# Nanobody recognition of a YdhG-like protein from Roseivirga

The site on this YdhG-like domain-containing protein from Roseivirga mixes two kinds of chemistry. Tyrosines, isoleucine and methionine offer surfaces to bury, while lysines, an arginine and loop backbone need water or polar partners. A binder must cover the first without stranding the second. Here the binder was a nanobody of 124 residues.

Target sequence: MGKMKSYNTVEEYFADQSSEVLNKLQQLRQCILEAAPHAEEKINYGIPCYALIENGKRDQQVMMAGYKNHISFYPFPTAIDAFKEELAPYTTGKGTVQFKIEEKLPLDLIKQIVIFRVKELNSTP

Starting nanobody: QVQLVESGGGLVQAGGSLTLSCVASGRTSSIFAIGWFRQAPGKEREFVAAIIWPDDETNYADSVKGRFTISRDDAKNTVYLQMNSLKPEETAVYYCAASVRATESTDESDYDYWGQGTQVTVSS

Predicted complex (target, then binder):
Amino acid sequence: MGKMKSYNTVEEYFADQSSEVLNKLQQLRQCILEAAPHAEEKINYGIPCYALIENGKRDQQVMMAGYKNHISFYPFPTAIDAFKEELAPYTTGKGTVQFKIEEKLPLDLIKQIVIFRVKELNSTP
Amino acid sequence: QVQLVESGGGLVQAGGSLTLSCVASGRTSSIFAIGWFRQAPGKEREFVAAIIWPDDETNYADSVKGRFTISRDDAKNTVYLQMNSLKPEETAVYYCAASVRATESTDESDYDYWGQGTQVTVSS
Repeated sequence: MGKMKSYNTVEEYFADQSSEVLNKLQQLRQCILEAAPHAEEKINYGIPCYALIENGKRDQQVMMAGYKNHISFYPFPTAIDAFKEELAPYTTGKGTVQFKIEEKLPLDLIKQIVIFRVKELNSTP
Repeated sequence: QVQLVESGGGLVQAGGSLTLSCVASGRTSSIFAIGWFRQAPGKEREFVAAIIWPDDETNYADSVKGRFTISRDDAKNTVYLQMNSLKPEETAVYYCAASVRATESTDESDYDYWGQGTQVTVSS
């Protein structure tokens, strides 16, 4: 039938994704949870979000989204700036980076980015 | 279950400026993007501008780049469209729309909730 208009859980979101997109999102999710094992997983903005601080607001989360031909990772503008040289091969926006579905994800880089965000949030009182 | 209400439409001279507002209510935490679309009489509804909620990234139709600015006030759940240097061909009903799914932001079929529209008339 038609697509769901909204999702209440990450499982619902994943169930609505194509197999290729789902595979990439699950790899990204694994990177996030390995770097931040206590992150709170939830749906916000209609996409999977990972609060890096208890009850973290938007600037304390990382997020991801699936599209037809790529996935997006939303690690926040400070992370995009901090890793701009390593992210040069990828399409980036202010607080986002895109990974094409047909290419391998840079798993170690993604983990480094999440670790950076965790450290940034823990070092700012 | 998102409700959207547009305001700020009206009559303005060519070259003038107008600010449209879109107030969102209901389950606003589910919003991925807010977009503005417009439809002139007898024409297809077309994309104008959008703002992406996760990172505040903005997109504009080529015809409005540099003249229109989309912004938001998170505390008021309100999105603004500042329209400068308006042209007569921009006379249309302007619609605010919300997507609760990840989207490329420019295709109206990706938007799940729509306002009733506000008329903008640009006189020559």

All structures were predicted, and every outcome was computed from them rather than measured. Numbering is sequential along each chain and follows no antibody scheme. Swaps always refer to the nanobody, and each mutant was built on, and compared with, the best design so far.

## The three binding loops

The first mutant was R27K+F32W+D55G+A102I. In CDR1, R27 had brushed target S6 and N8, and F32 had rested on target I47. D55 in CDR2 had lain against target Y74 and G95, and A102 in CDR3 against target Y67. The predicted loss was large, and no reliable pose emerged. The bigger side chains may have crowded the interface, but the four swaps could not be separated.

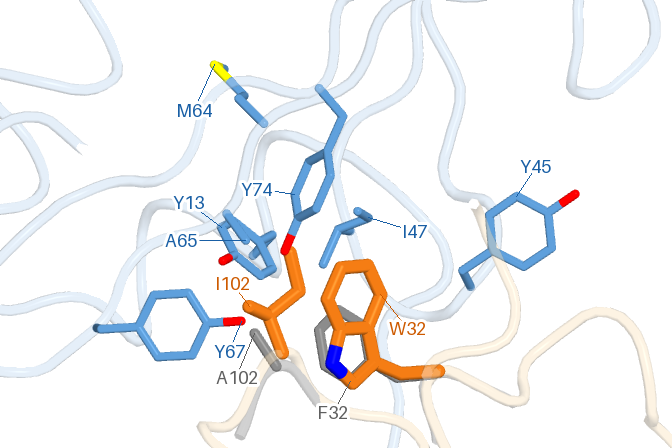
A102I and F32W laid onto the earlier pose near target Y45, I47, Y67 and Y74, with old side chains gray, new ones orange and target residues blue. These views use one predicted model apiece and draw its polar contacts as dashes; the description keeps to bonds found in a majority of the models.

R101Q replaced a CDR3 arginine that leaned on target K5 and sat near the like charge of target K3. The modelled interaction was essentially unchanged, and the swap was not kept. Glutamine only grazed target K3, M4 and K5, so relief from repulsion may have offset the lost packing.

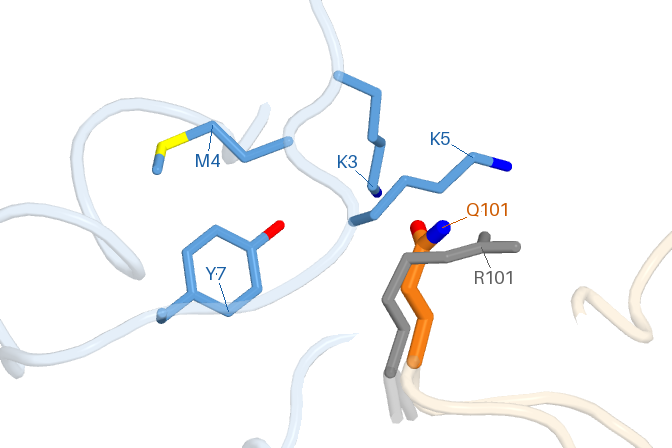
R101Q beside target K3, M4, K5 and Y7.

W53L altered a CDR2 tryptophan that lay against target Y45 and hydrogen-bonded through backbone to target R58. This mutant came out ahead in the prediction and became the best design so far. Leucine kept the Y45 contact, though not the hydrogen bond. Nanobody R27 gained a hydrogen bond to target S6, nanobody S29 a backbone bond to target G46, and framework R72 a contact with target R58. A smaller hydrophobic side chain probably let the neighbouring loops settle closer.

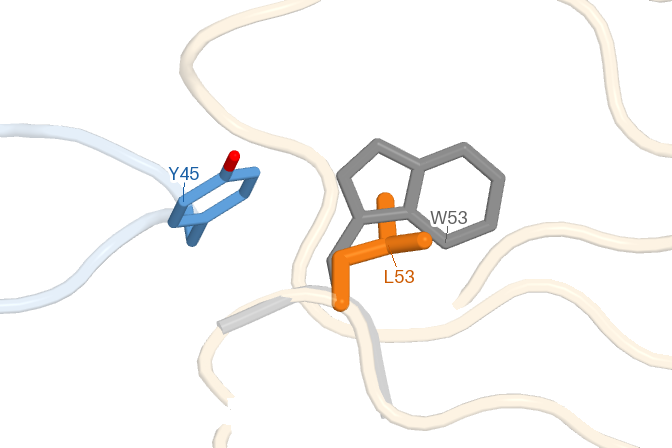
W53L next to target Y45.

## CDR1 and its surroundings

F32L+R101L changed the phenylalanine on target I47 and the arginine that now touched target K3 and M4, hydrogen-bonding to the K3 backbone. The prediction showed a large loss, with no dependable placement of the nanobody. Leucine offers neither a broad ring nor a side-chain hydrogen-bond donor, and either absence could have mattered.

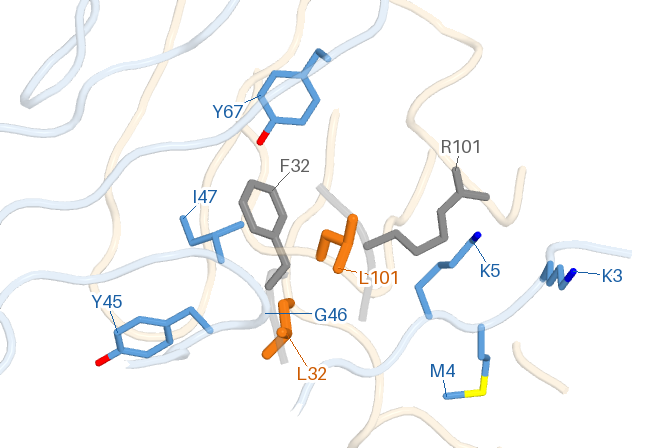
R101L and F32L with target K3, M4, K5, Y45 and I47.

In CDR3, S109Y+D112N replaced a serine with no lasting target contact and an aspartate lying against target M4. The mutant finished level in the prediction and was set aside. Y109 skimmed target M1 and M4, N112 stayed on M4, and nanobody V100 met target S6. These contacts apparently added little.

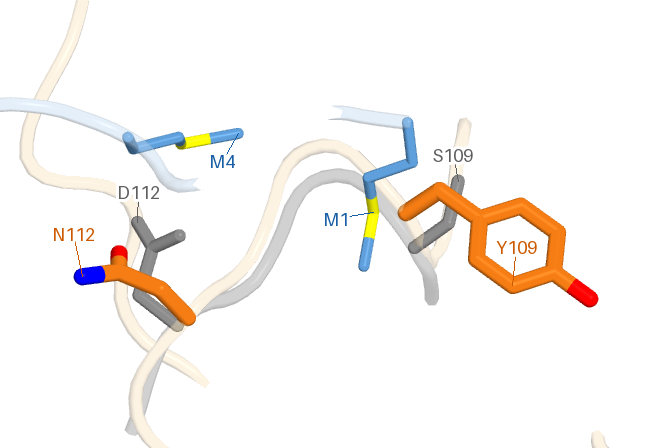
D112N and S109Y near target M1 and M4.

I31G removed a CDR1 side chain that made only glancing contact with target Y45. The modelled interaction became much weaker. The pose shifted and G31 had no stable partner. Although nanobody F32 reached target Y45, the hydrogen bonds from nanobody R27 to target S6 and N8 disappeared, as did the backbone bond from nanobody S29 to Y45. Isoleucine probably supported the loop's shape, which flexible glycine could not do.

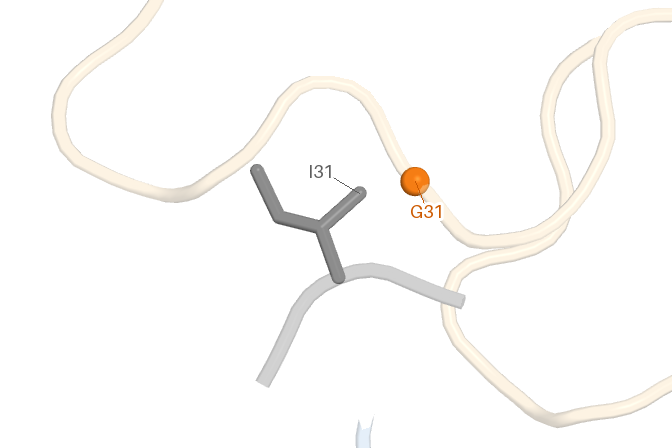
I31G, with no target residue near enough to be drawn.

F32V shortened the side chain resting on target I47. A large predicted loss followed, and the model found no convincing pose. This single swap suggested that position 32 needed more reach or surface than valine provides, and that hydrophobicity alone was insufficient.

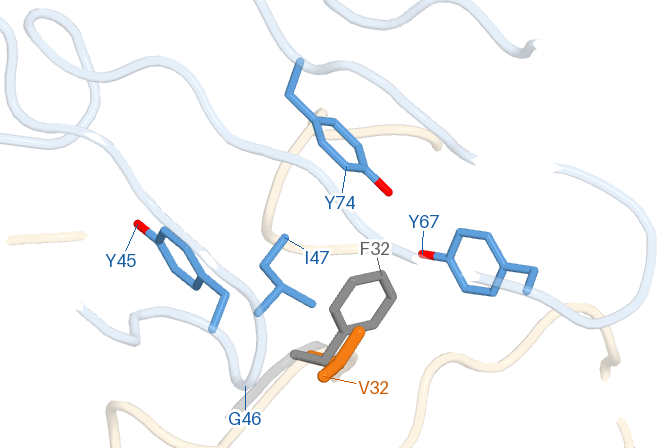
F32V among target Y45, G46, I47, Y67 and Y74.

S30I+L53F+R101N+E104V spanned all three loops. S30 had lightly touched target S6, Y45 and G46, while L53 lay on target Y45, R101 engaged target K3 and M4, and E104 rested on target Y67. The mutant fell far behind in the prediction and had no trustworthy pose. Added bulk at 30 and 53 was one possible cause, but no swap was isolated.

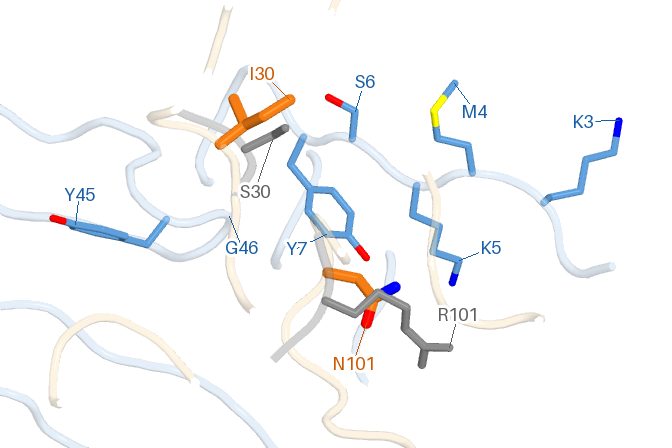
S30I and R101N near target K3, M4, K5, S6, Y45 and G46.

S29D+T103S changed a serine whose backbone bonded to that of target Y45 and G46, and a threonine at the edge of target Y67. The modelled interaction grew stronger, and both swaps were carried forward. D29 kept the backbone bonds, which do not require a particular side chain, and S103 still brushed Y67. Nanobody R27 lost its bond to target S6. The contacts did not explain the gain.

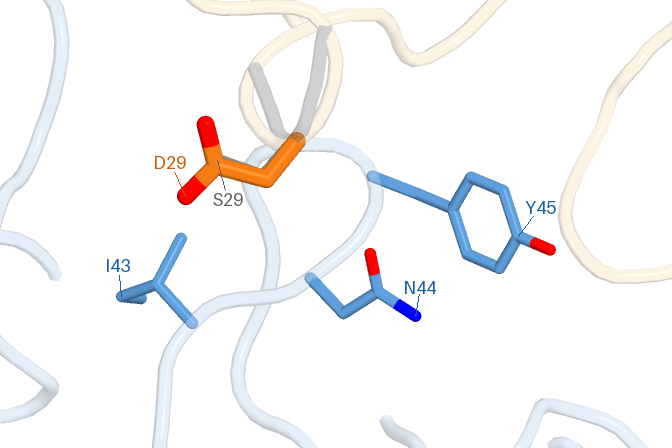
S29D beside target I43, N44 and Y45.

## CDR3, CDR2 and the target's N-terminal segment

S99G+V100L+S105G+D112I lay entirely in CDR3. Neither serine had a persistent target contact, V100 grazed target K5, and D112 sat against target M4. The result was a predicted gain, making this the best design so far. The glycines remained out of contact, L100 skimmed target M4, K5 and S6, and I112 lay on M4. In CDR2, P54 and D56 gained backbone hydrogen bonds with target R58 and K94 respectively, and D55 met target T96. Isoleucine plausibly suited methionine better than a carboxylate did, although the credit belonged to the four swaps together.

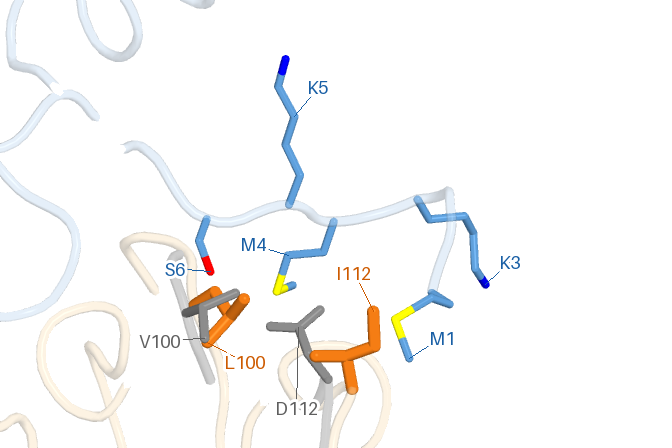
V100L and D112I alongside target M1, K3, M4, K5 and S6.

Next came R27K+S30Y+G99A+I112Y. R27 had hydrogen-bonded to target N8 and the backbone of target Y7, S30 had rested on target S6, and I112 on target M4, while G99 had no regular partner. The modelled interaction weakened sharply. Y30 bonded to N8, Y112 stayed on M4 and A99 remained uninvolved, but K27 lost its hold on the target, and framework D74 lost a hydrogen bond to target Y45. Lysine keeps arginine's charge without its spread of hydrogen-bond donors, which may explain part of the loss.

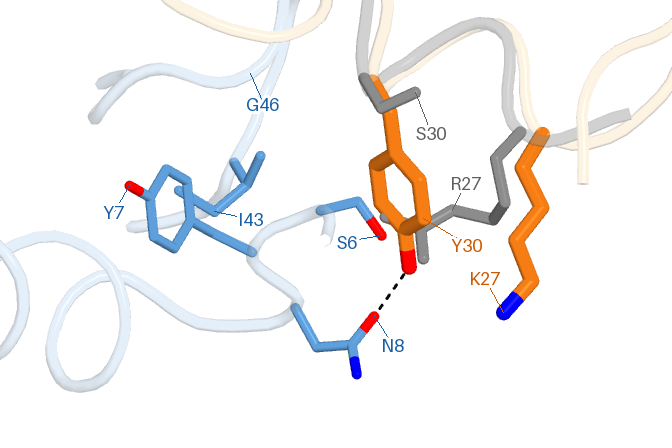
S30Y and R27K near target S6, Y7, N8, I43 and G46.

I52L changed a CDR2 residue that made no consistent target contact. The prediction scarcely moved, and isoleucine was retained. Leucine also stayed clear of the target, while the recently gained contacts of nanobody P54, D55 and D56 vanished. Those contacts therefore seemed to contribute little.

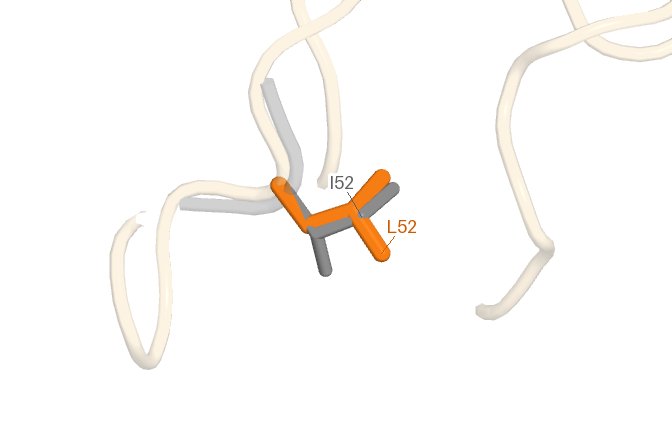
I52L, shown without target residues because none lies close enough.

S103T+I112D restored two starting residues, replacing the serine that brushed target Y67 and the isoleucine on target M4. It came out behind in the prediction. T103 still brushed Y67, but D112 no longer held M4, and nanobody R101 lost its packing and hydrogen bond with target Y7. This fitted a preference for a nonpolar residue at 112, though threonine may have contributed.

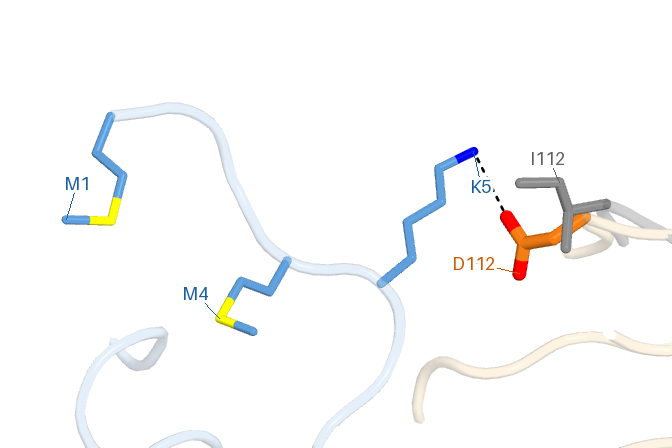
I112D with target M1, M4 and K5.

D56Q+R101L removed two charges. D56 had formed a salt bridge with target R58 and a backbone hydrogen bond with target K94. R101 had lain against target M4 and Y7, hydrogen-bonding to Y7 and the backbone of target K5. The predicted loss was large. Q56 merely rested on R58, and L101 kept only its packing against Y7. Framework D74 lost its bond to target Y45, and framework R72 no longer sat near the like charge of R58. Losing polar links at two separate patches was the likely cause, with the share of each unknown.

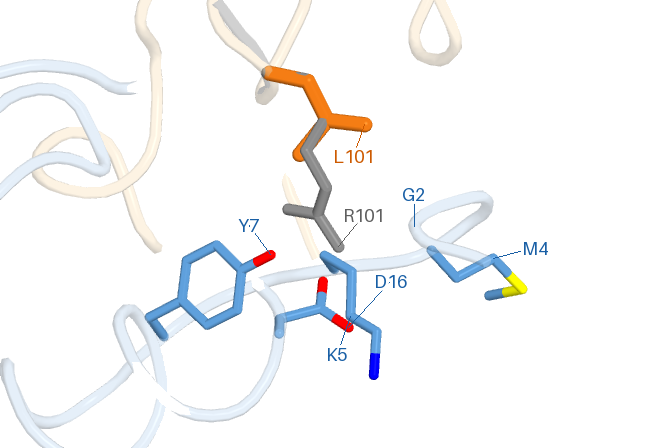
R101L near target M4, K5, Y7 and D16.

L53S+R101Q+S103G+I112D altered the residues facing target Y45, the target M4–Y7 stretch, target Y67 and target M4, respectively. The modelled interaction was far weaker, and no pose could be assigned with confidence. Polar residues at 53 and 112 plausibly gave up hydrophobic contact. Glutamine at 101 had been neutral earlier, though before arginine acquired its bonds to K5 and Y7.

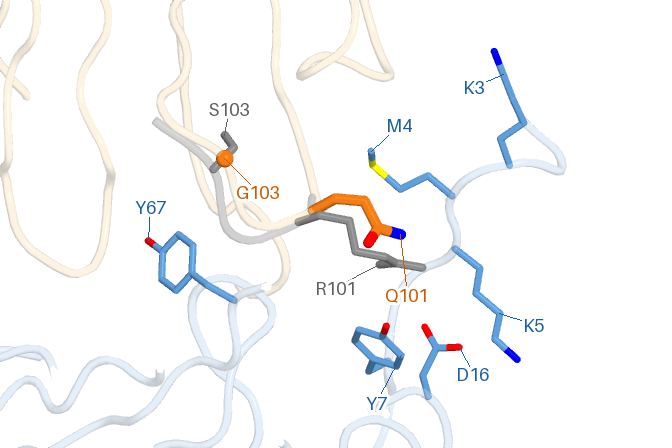
R101Q and S103G laid onto the earlier pose, with target K3, M4, K5, Y7 and Y67.

F32L+R101S+I112D+Y113S replaced the ring on target I47, the arginine along target M4–Y7, the isoleucine on target M4, and a tyrosine without a stable target contact. This mutant ended far behind in the prediction, with its pose unresolved. Several contacts were presumably weakened at once, so none could be singled out.

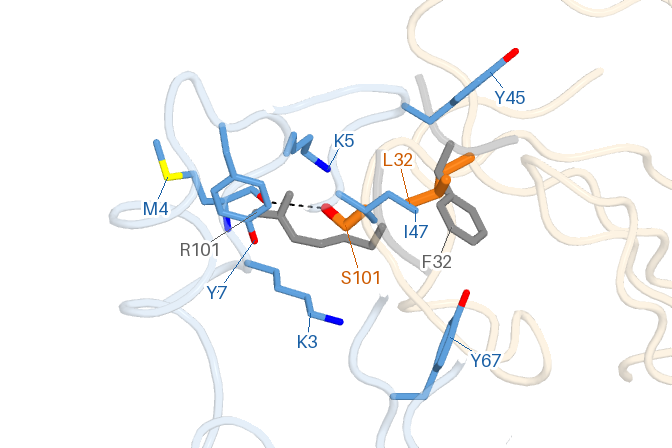
R101S and F32L with target M4, K5, Y7, Y45, I47 and Y67.

## The assembled interface

The best design overall was S29D+W53L+S99G+V100L+T103S+S105G+D112I. It came out far ahead of the starting nanobody in the prediction, with a confidently modelled interface.

Final nanobody: QVQLVESGGGLVQAGGSLTLSCVASGRTDSIFAIGWFRQAPGKEREFVAAIILPDDETNYADSVKGRFTISRDDAKNTVYLQMNSLKPEETAVYYCAAGLRASEGTDESDYIYWGQGTQVTVSS

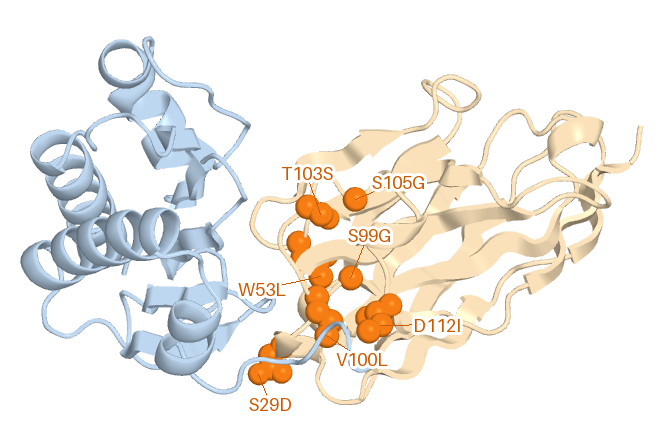
The whole final complex, with the target pale blue, the nanobody pale orange and side chains that differ from the start as orange spheres.

Around target Y45 and I47, the predictions favored closely fitted hydrophobic residues: leucine rather than tryptophan at nanobody position 53, phenylalanine at 32, and isoleucine at 31, probably as loop support. Single swaps backed these three preferences. Nanobody P54 and A102 completed the nonpolar surface, the latter against target Y67, and the backbone of position 29 paired with target Y45 and G46.

On evidence from combined swaps, the predictions also favored isoleucine at 112 against target M4, aspartate at 56 opposite target R58, and arginines at 27 and 101 to hydrogen-bond along target K5–N8. They argued most clearly against glycine at 31 and valine at 32. More tentatively, they argued against any other replacement of F32, a return to aspartate at 112, and removing the polar groups at 27, 56 and 101 once their bonds had formed.